Mutating a nanobody against a TrkA family potassium uptake protein

The target was a TrkA family potassium uptake protein from Actinomycetes, possibly a single domain of it.

Target sequence: MRVSIAGAGQVGRSIARELIAGGHEVTLIERDAAAIQTDAVADAAWVRADACELASLEELGLETFDVAIAATGDDKANLVHSLLAKTEFGVPRTVARVNHPDNEWLFDHQWGVDAAVSMPRLMAALVEEAVEGQAGSTENAGW

Starting nanobody, numbered sequentially along the chain rather than by an antibody scheme: EVQLVESGGGLVQAGGSLRLSCVASGITISGRLMAWYRQPPGNERDWVATIFLRILLYADSVKGRFTVSRDNAKNTLYLQMNSLEPEDTATYYCWDLEEDIWGQGTLVTVSS

Backbone model:
Amino acid sequence: MRVSIAGAGQVGRSIARELIAGGHEVTLIERDAAAIQTDAVADAAWVRADACELASLEELGLETFDVAIAATGDDKANLVHSLLAKTEFGVPRTVARVNHPDNEWLFDHQWGVDAAVSMPRLMAALVEEAVEGQAGSTENAGW
Amino acid sequence: EVQLVESGGGLVQAGGSLRLSCVASGITISGRLMAWYRQPPGNERDWVATIFLRILLYADSVKGRFTVSRDNAKNTLYLQMNSLEPEDTATYYCWDLEEDIWGQGTLVTVSS
């Protein structure tokens, strides 16, 4: 699959490495020139662009991607990117990172987000599983 | 200071039409992601419509009956509501994503 990732911080880079290891083609989109460190994910394409600017996404050819991942630290930017990717570029699948639980209500499939991942909520759910369940099964998952 | 002020609500017969206005001050609405929400009496706030650039999105319950638009010269967001049903009775709010602010709301009552 061809995957775009908006935001080349630690989360975006980690996602890129996992997807590349799985045999996917990954493009990292980062606005901040100082955050562009191509050696950090050498097998990814790196593009300096604003993921919320329509003209930049047109120039990137965002419509050629199978999946658009919005993984910046800015929830509003992640929402806008997902909306553009789905509605203006017809990207088949959009996945958005939700940084702040108070913003989860924004991330709806009607706004162009096919899947939203709330890291604090996911972590809380895993803690509750570990507290109530058998500890051995989670340790075998390769944490 | 950023403010959104809704108006145009009122009592209307089923099948009728209303146009709601949301006048913005302190921001320029051109190109911004803005939305209409509504809160039926005794219920949670429901999404109605979103406008961003030239993108228009509608909740399934209003699609084909409601139209969101904006007039950049008047710095005003509109919601044209046609073929109104009693289920459309609610307080209608406009909202701006970037500032994360709401208007005070305007009440729409649709009688059968």

Every structure and every effect on binding described here was predicted by a model, not measured.

The first variant, F52Y/L97Y, placed tyrosines in the nanobody's CDR2 and CDR3 loops and was predicted to improve binding greatly. Like the leucine before it, Y97 lay against target K76 and L79, but it also reached L106 and formed hydrogen bonds with N103 and the backbone of K76. In CDR2, F52 had rested on target V80, L83 and L84, whereas Y52 sat against K76 and V80.

The whole nanobody shifted as well. Its L33 gained contact with target K76 and V80, its Y37 traded contact with target W105 for a hydrogen bond to W111, and its E98 lost a backbone hydrogen bond to target K76. Tyrosine's ring and hydroxyl plausibly suited the partly polar surface around position 97, although the two mutations were not tested separately. This variant became the baseline.

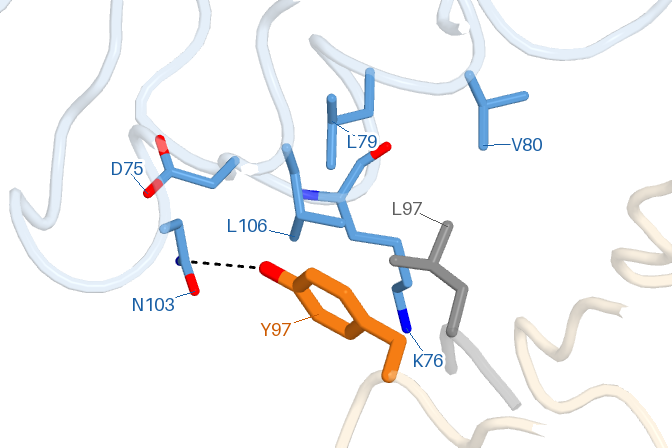
L97Y is shown with target D75, K76, L79, V80, N103 and L106, with the old side chain in gray, the new one in orange and target residues in blue. In every panel, a dashed line is a polar contact in that particular model; the description keeps to bonds found in a majority of the models.

L57F, in CDR2, improved predicted binding. The leucine had touched target L83, L84 and E88, and the phenylalanine kept only the two leucines. A larger nonpolar side chain may have fitted this hydrophobic stretch of helix better. F57 was carried forward.

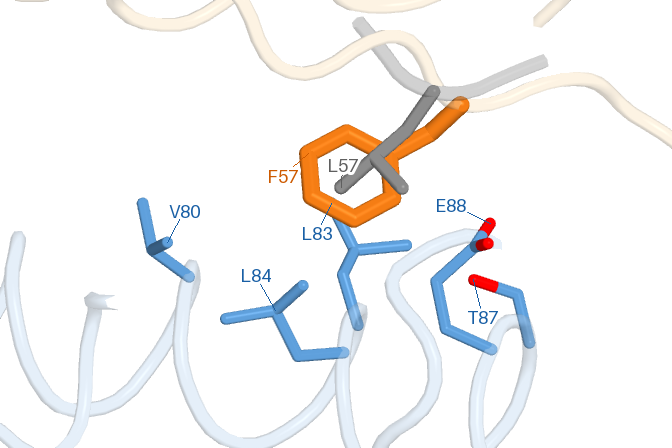
L57F is shown beside target V80, L83, L84, T87 and E88.

T50F/E98Q, in CDR2 and CDR3, made the nanobody far less likely to bind, by the model. In the baseline, T50 had nestled against target L83 and W111, and binder E98 had formed a salt bridge with target K76. The model could not place the variant reliably, so its new contacts were unknown. The ring may have been too bulky, and glutamine lacked the charge for a salt bridge. Neither mutation was kept.

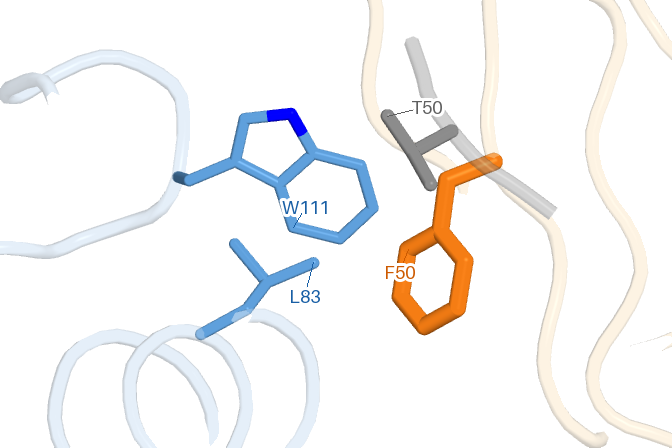
T50F is shown with target L83 and W111.

Y97W, in CDR3, was predicted to impair binding severely. Tryptophan still touched target K76, N103 and L106 and added D75 and L79, but the hydrogen bond to N103 was gone. Touching more residues apparently could not replace the tyrosine's hydroxyl or its fit, and the baseline retained Y97.

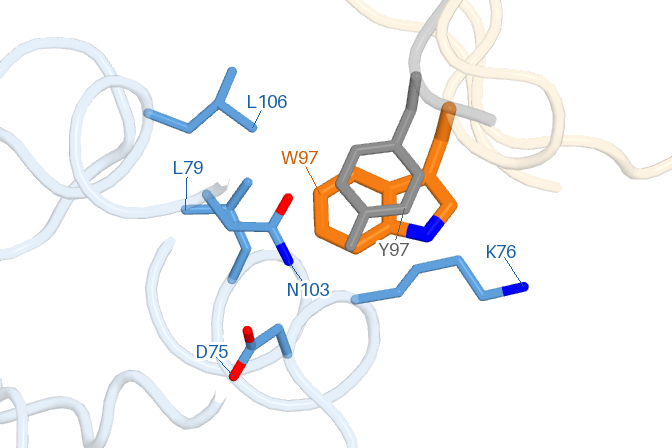
Y97W is shown among target D75, K76, L79, N103 and L106.

With Y52A/Y97E, predicted binding fell sharply. The variant had no dependable docked position. Alanine removed the ring that had covered target K76 and V80, while glutamate put a charge where a ring had met target L106. Either change could have been responsible, and both were discarded.

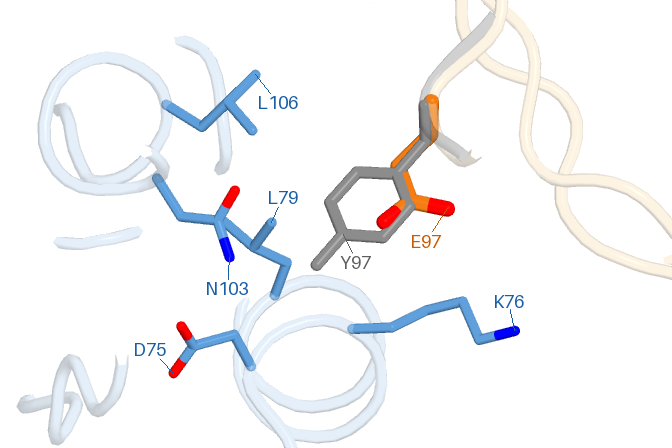
Y97E is overlaid on the baseline pose, with target D75, K76, L79, N103 and L106.

L33Q/L56V, in CDR1 and CDR2, greatly reduced predicted binding. Binder L33 had lain against target K76, V80 and W111, whereas binder L56 had only grazed target E88. No trustworthy complex emerged. A polar amide in the largely nonpolar surroundings of position 33 seemed the likelier cause, though that was an inference. The baseline stood.

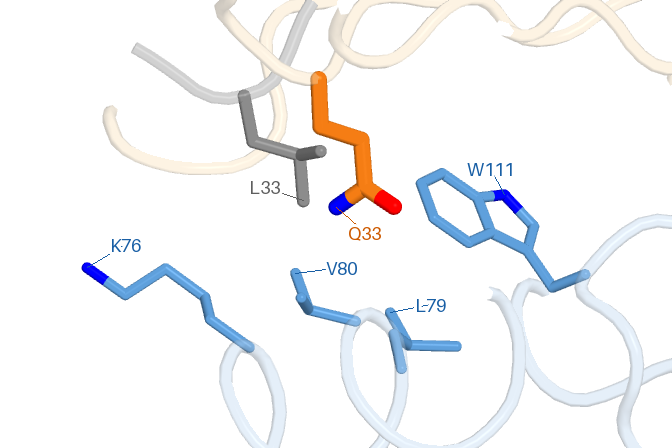
L33Q is shown with target K76, L79, V80 and W111.

Next came T50D/D100R, in CDR2 and CDR3, which the model found much less likely to bind. It could not settle on a binding arrangement. Aspartate would have brought a charge against target L83 and W111, where shedding its water would probably be costly. The accompanying charge reversal affected a residue that had only brushed target W105, but it could not be ruled out. The pair was dropped.

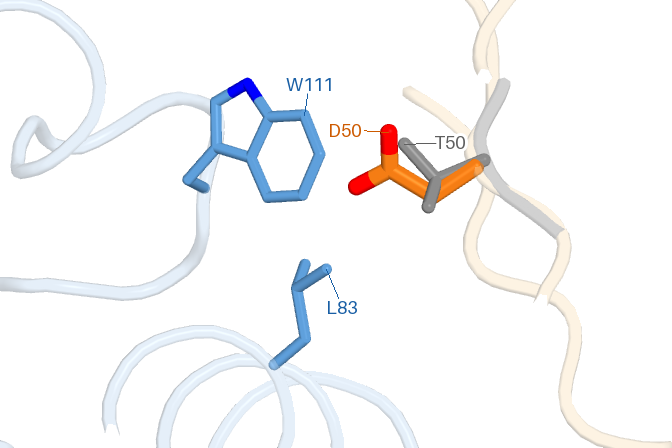
T50D is overlaid on the baseline pose, next to target L83 and W111.

W95V, in CDR3, caused a large drop in predicted binding. The binder's tryptophan had pressed against target W105, L106 and W111, and with valine the nanobody's placement became uncertain. As a lone mutation, this suggested that the broad ring was needed to span that hydrophobic cluster. W95 stayed.

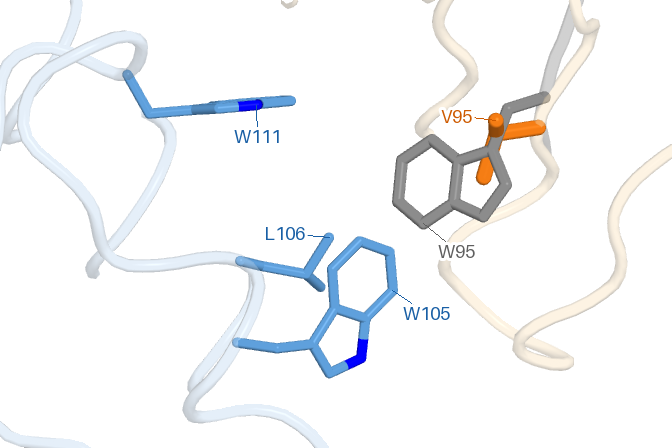
W95V is shown with target W105, L106 and W111.

I55N, in CDR2, was predicted to improve binding. Isoleucine had leaned on target L84, whereas asparagine made a hydrogen bond to the backbone of C52, in a target loop. Loops often leave backbone groups free to pair, and a short amide seemed well suited to this one. N55 joined the baseline.

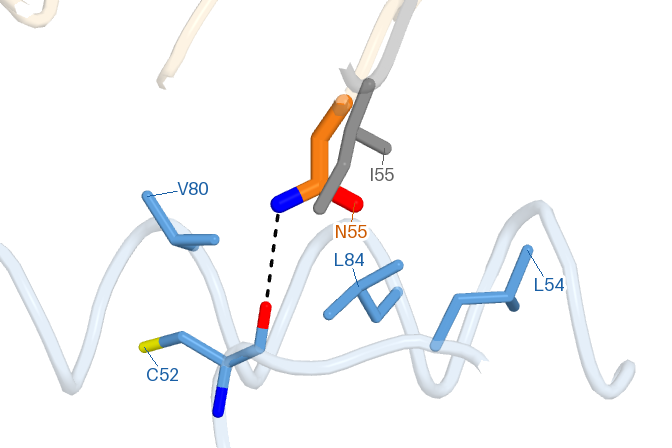
I55N is shown with target C52, L54, V80 and L84.

F57L restored the original CDR2 leucine and left predicted binding essentially unchanged. The leucine kept target L83 and L84 and exchanged V80 for E88. Among the small adjustments elsewhere, binder L33 picked up target V80 and binder N55 picked up target L84. These may have compensated, so the earlier advantage of phenylalanine seemed to depend on its surroundings. The baseline kept F57.

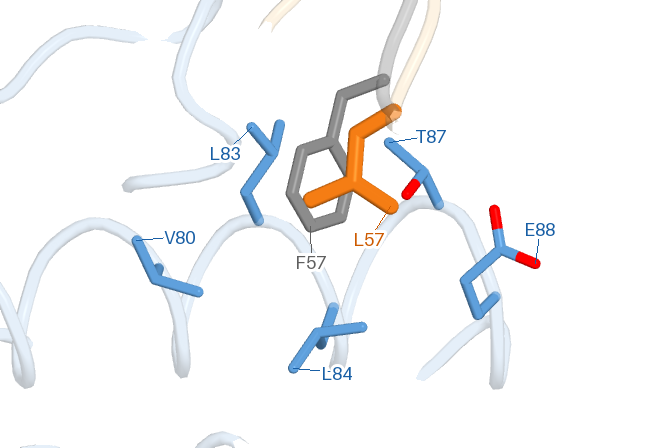
F57L is shown beside target V80, L83, L84, T87 and E88.

L33I/N55L made binding less likely, by the model. I33 retained target K76 and W111 and added V80, while L55 gave up the hydrogen bond to target C52 for contact with L84. Binder Y97 also gained packing against target L79 and lost it against N103. The missing hydrogen bond was a plausible cause, though I33 may have contributed. Neither mutation was adopted.

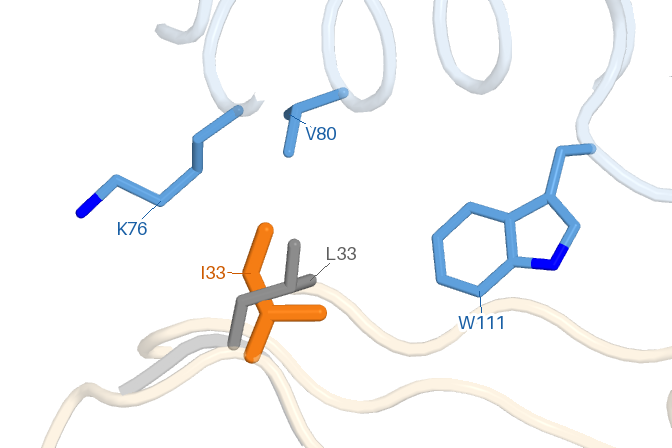
L33I is shown with target K76, V80 and W111.

L33Q/Y97D was predicted to impair binding heavily, and the model found no convincing way to dock it. Glutamine made the side chain facing target K76 and W111 polar. Aspartate was probably too short to reproduce the tyrosine's hydrogen bonds to target N103 and K76, and it offered no ring to L106. The two effects could not be separated, and the baseline was retained.

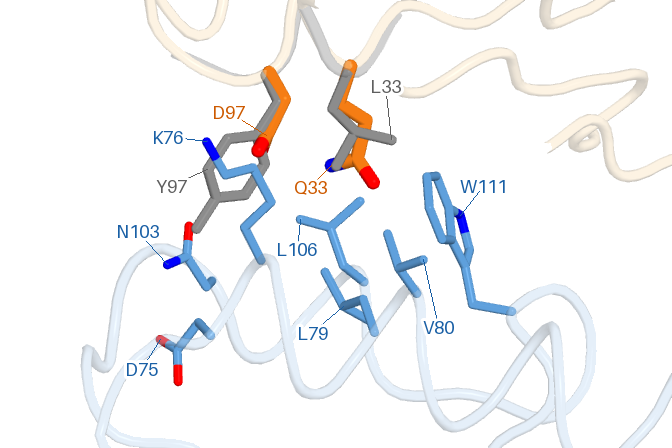
Y97D and L33Q are overlaid on the baseline pose, with target D75, K76, L79, V80, N103, L106 and W111.

N55F strongly reduced predicted binding. The ring reached target L54 and L84, but the hydrogen bond to C52 disappeared, and the binder's framework residue W47 lost contact with target L83. Together with the isoleucine and leucine results, this suggested that a small polar partner for the backbone was worth more here than hydrophobic bulk. N55 remained.

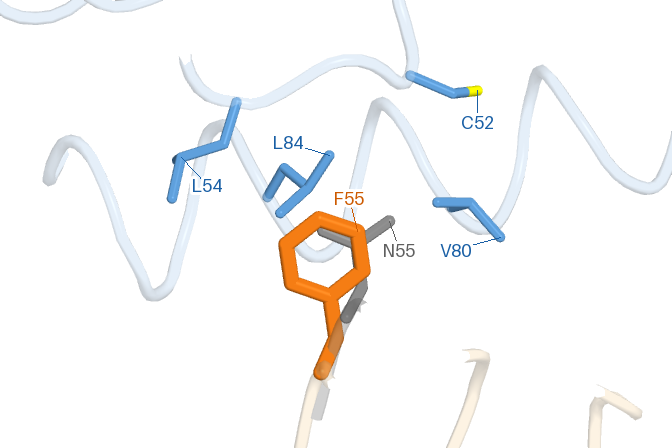
N55F is shown with target C52, L54, V80 and L84.

T50F, this time alone, left the nanobody far less likely to bind, by the model. Threonine had sat against target W111, and phenylalanine again gave no reliable complex, perhaps for lack of room. This mutation could therefore have explained the T50F/E98Q result by itself, leaving the value of the E98 salt bridge unresolved. It was not kept.

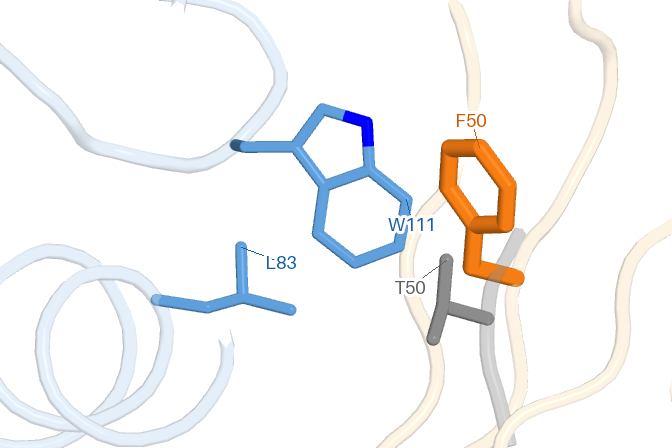
T50F is shown next to target L83 and W111.

With T50I/D100N, predicted binding improved. I50 lay against target W111 as threonine had, and binder N100, like the aspartate, only skimmed target W105. Elsewhere, binder L33 gained target V80 and binder Y52 gained target C52, while binder Y37 lost target W105. The contacts did not clearly explain the gain. Isoleucine, branched like threonine but nonpolar, may have suited the neighboring tryptophan, or removing the charge at position 100 may have helped. Both mutations were kept.

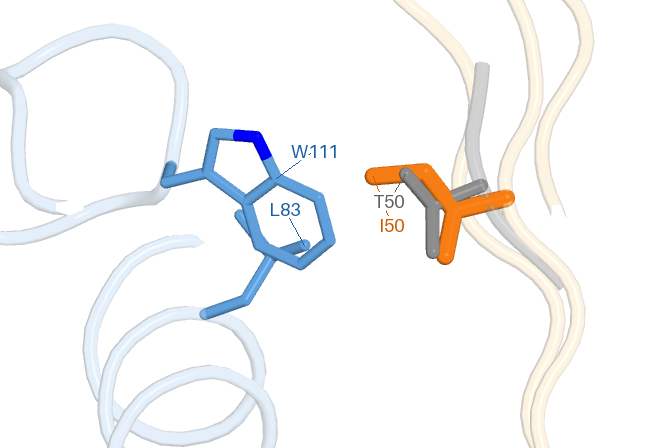
T50I is shown with target L83 and W111.

That variant was the best overall. It carried T50I/F52Y/I55N/L57F/L97Y/D100N, had a confidently modelled interface and was predicted to bind far better than the starting nanobody.

Final sequence: EVQLVESGGGLVQAGGSLRLSCVASGITISGRLMAWYRQPPGNERDWVAIIYLRNLFYADSVKGRFTVSRDNAKNTLYLQMNSLEPEDTATYYCWDYEENIWGQGTLVTVSS

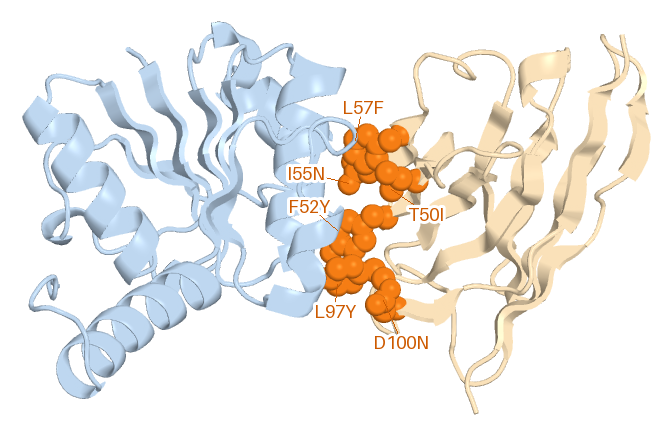
The whole final complex is shown with the target in pale blue, the nanobody in pale orange and the side chains that differ from the start as orange spheres.

The predictions favored a binder that covered the target's hydrophobic surfaces and made hydrogen bonds beside them. Binder position 95 needed a large side chain, tryptophan, against target W105, L106 and W111. The binder's framework residues Y37, W47 and W102 also met that region, although they were never varied. At position 97 the model preferred tyrosine, which both packed and hydrogen bonded around target K76 and N103, and at position 55 it preferred asparagine, which paired with the backbone of target C52.

Along the target helix bearing V80, L83 and L84, binder position 57 accepted phenylalanine or leucine. Binder L33, I50 and Y52 belonged to the favored combination, but the evidence for each came only from paired mutations. The clearest things to avoid were phenylalanine at binder position 50 or 55, tryptophan at 97 and valine at 95. Variants with an acidic residue at 50 or 97, or glutamine at 33, were also predicted to bind much less well, though each carried a second mutation.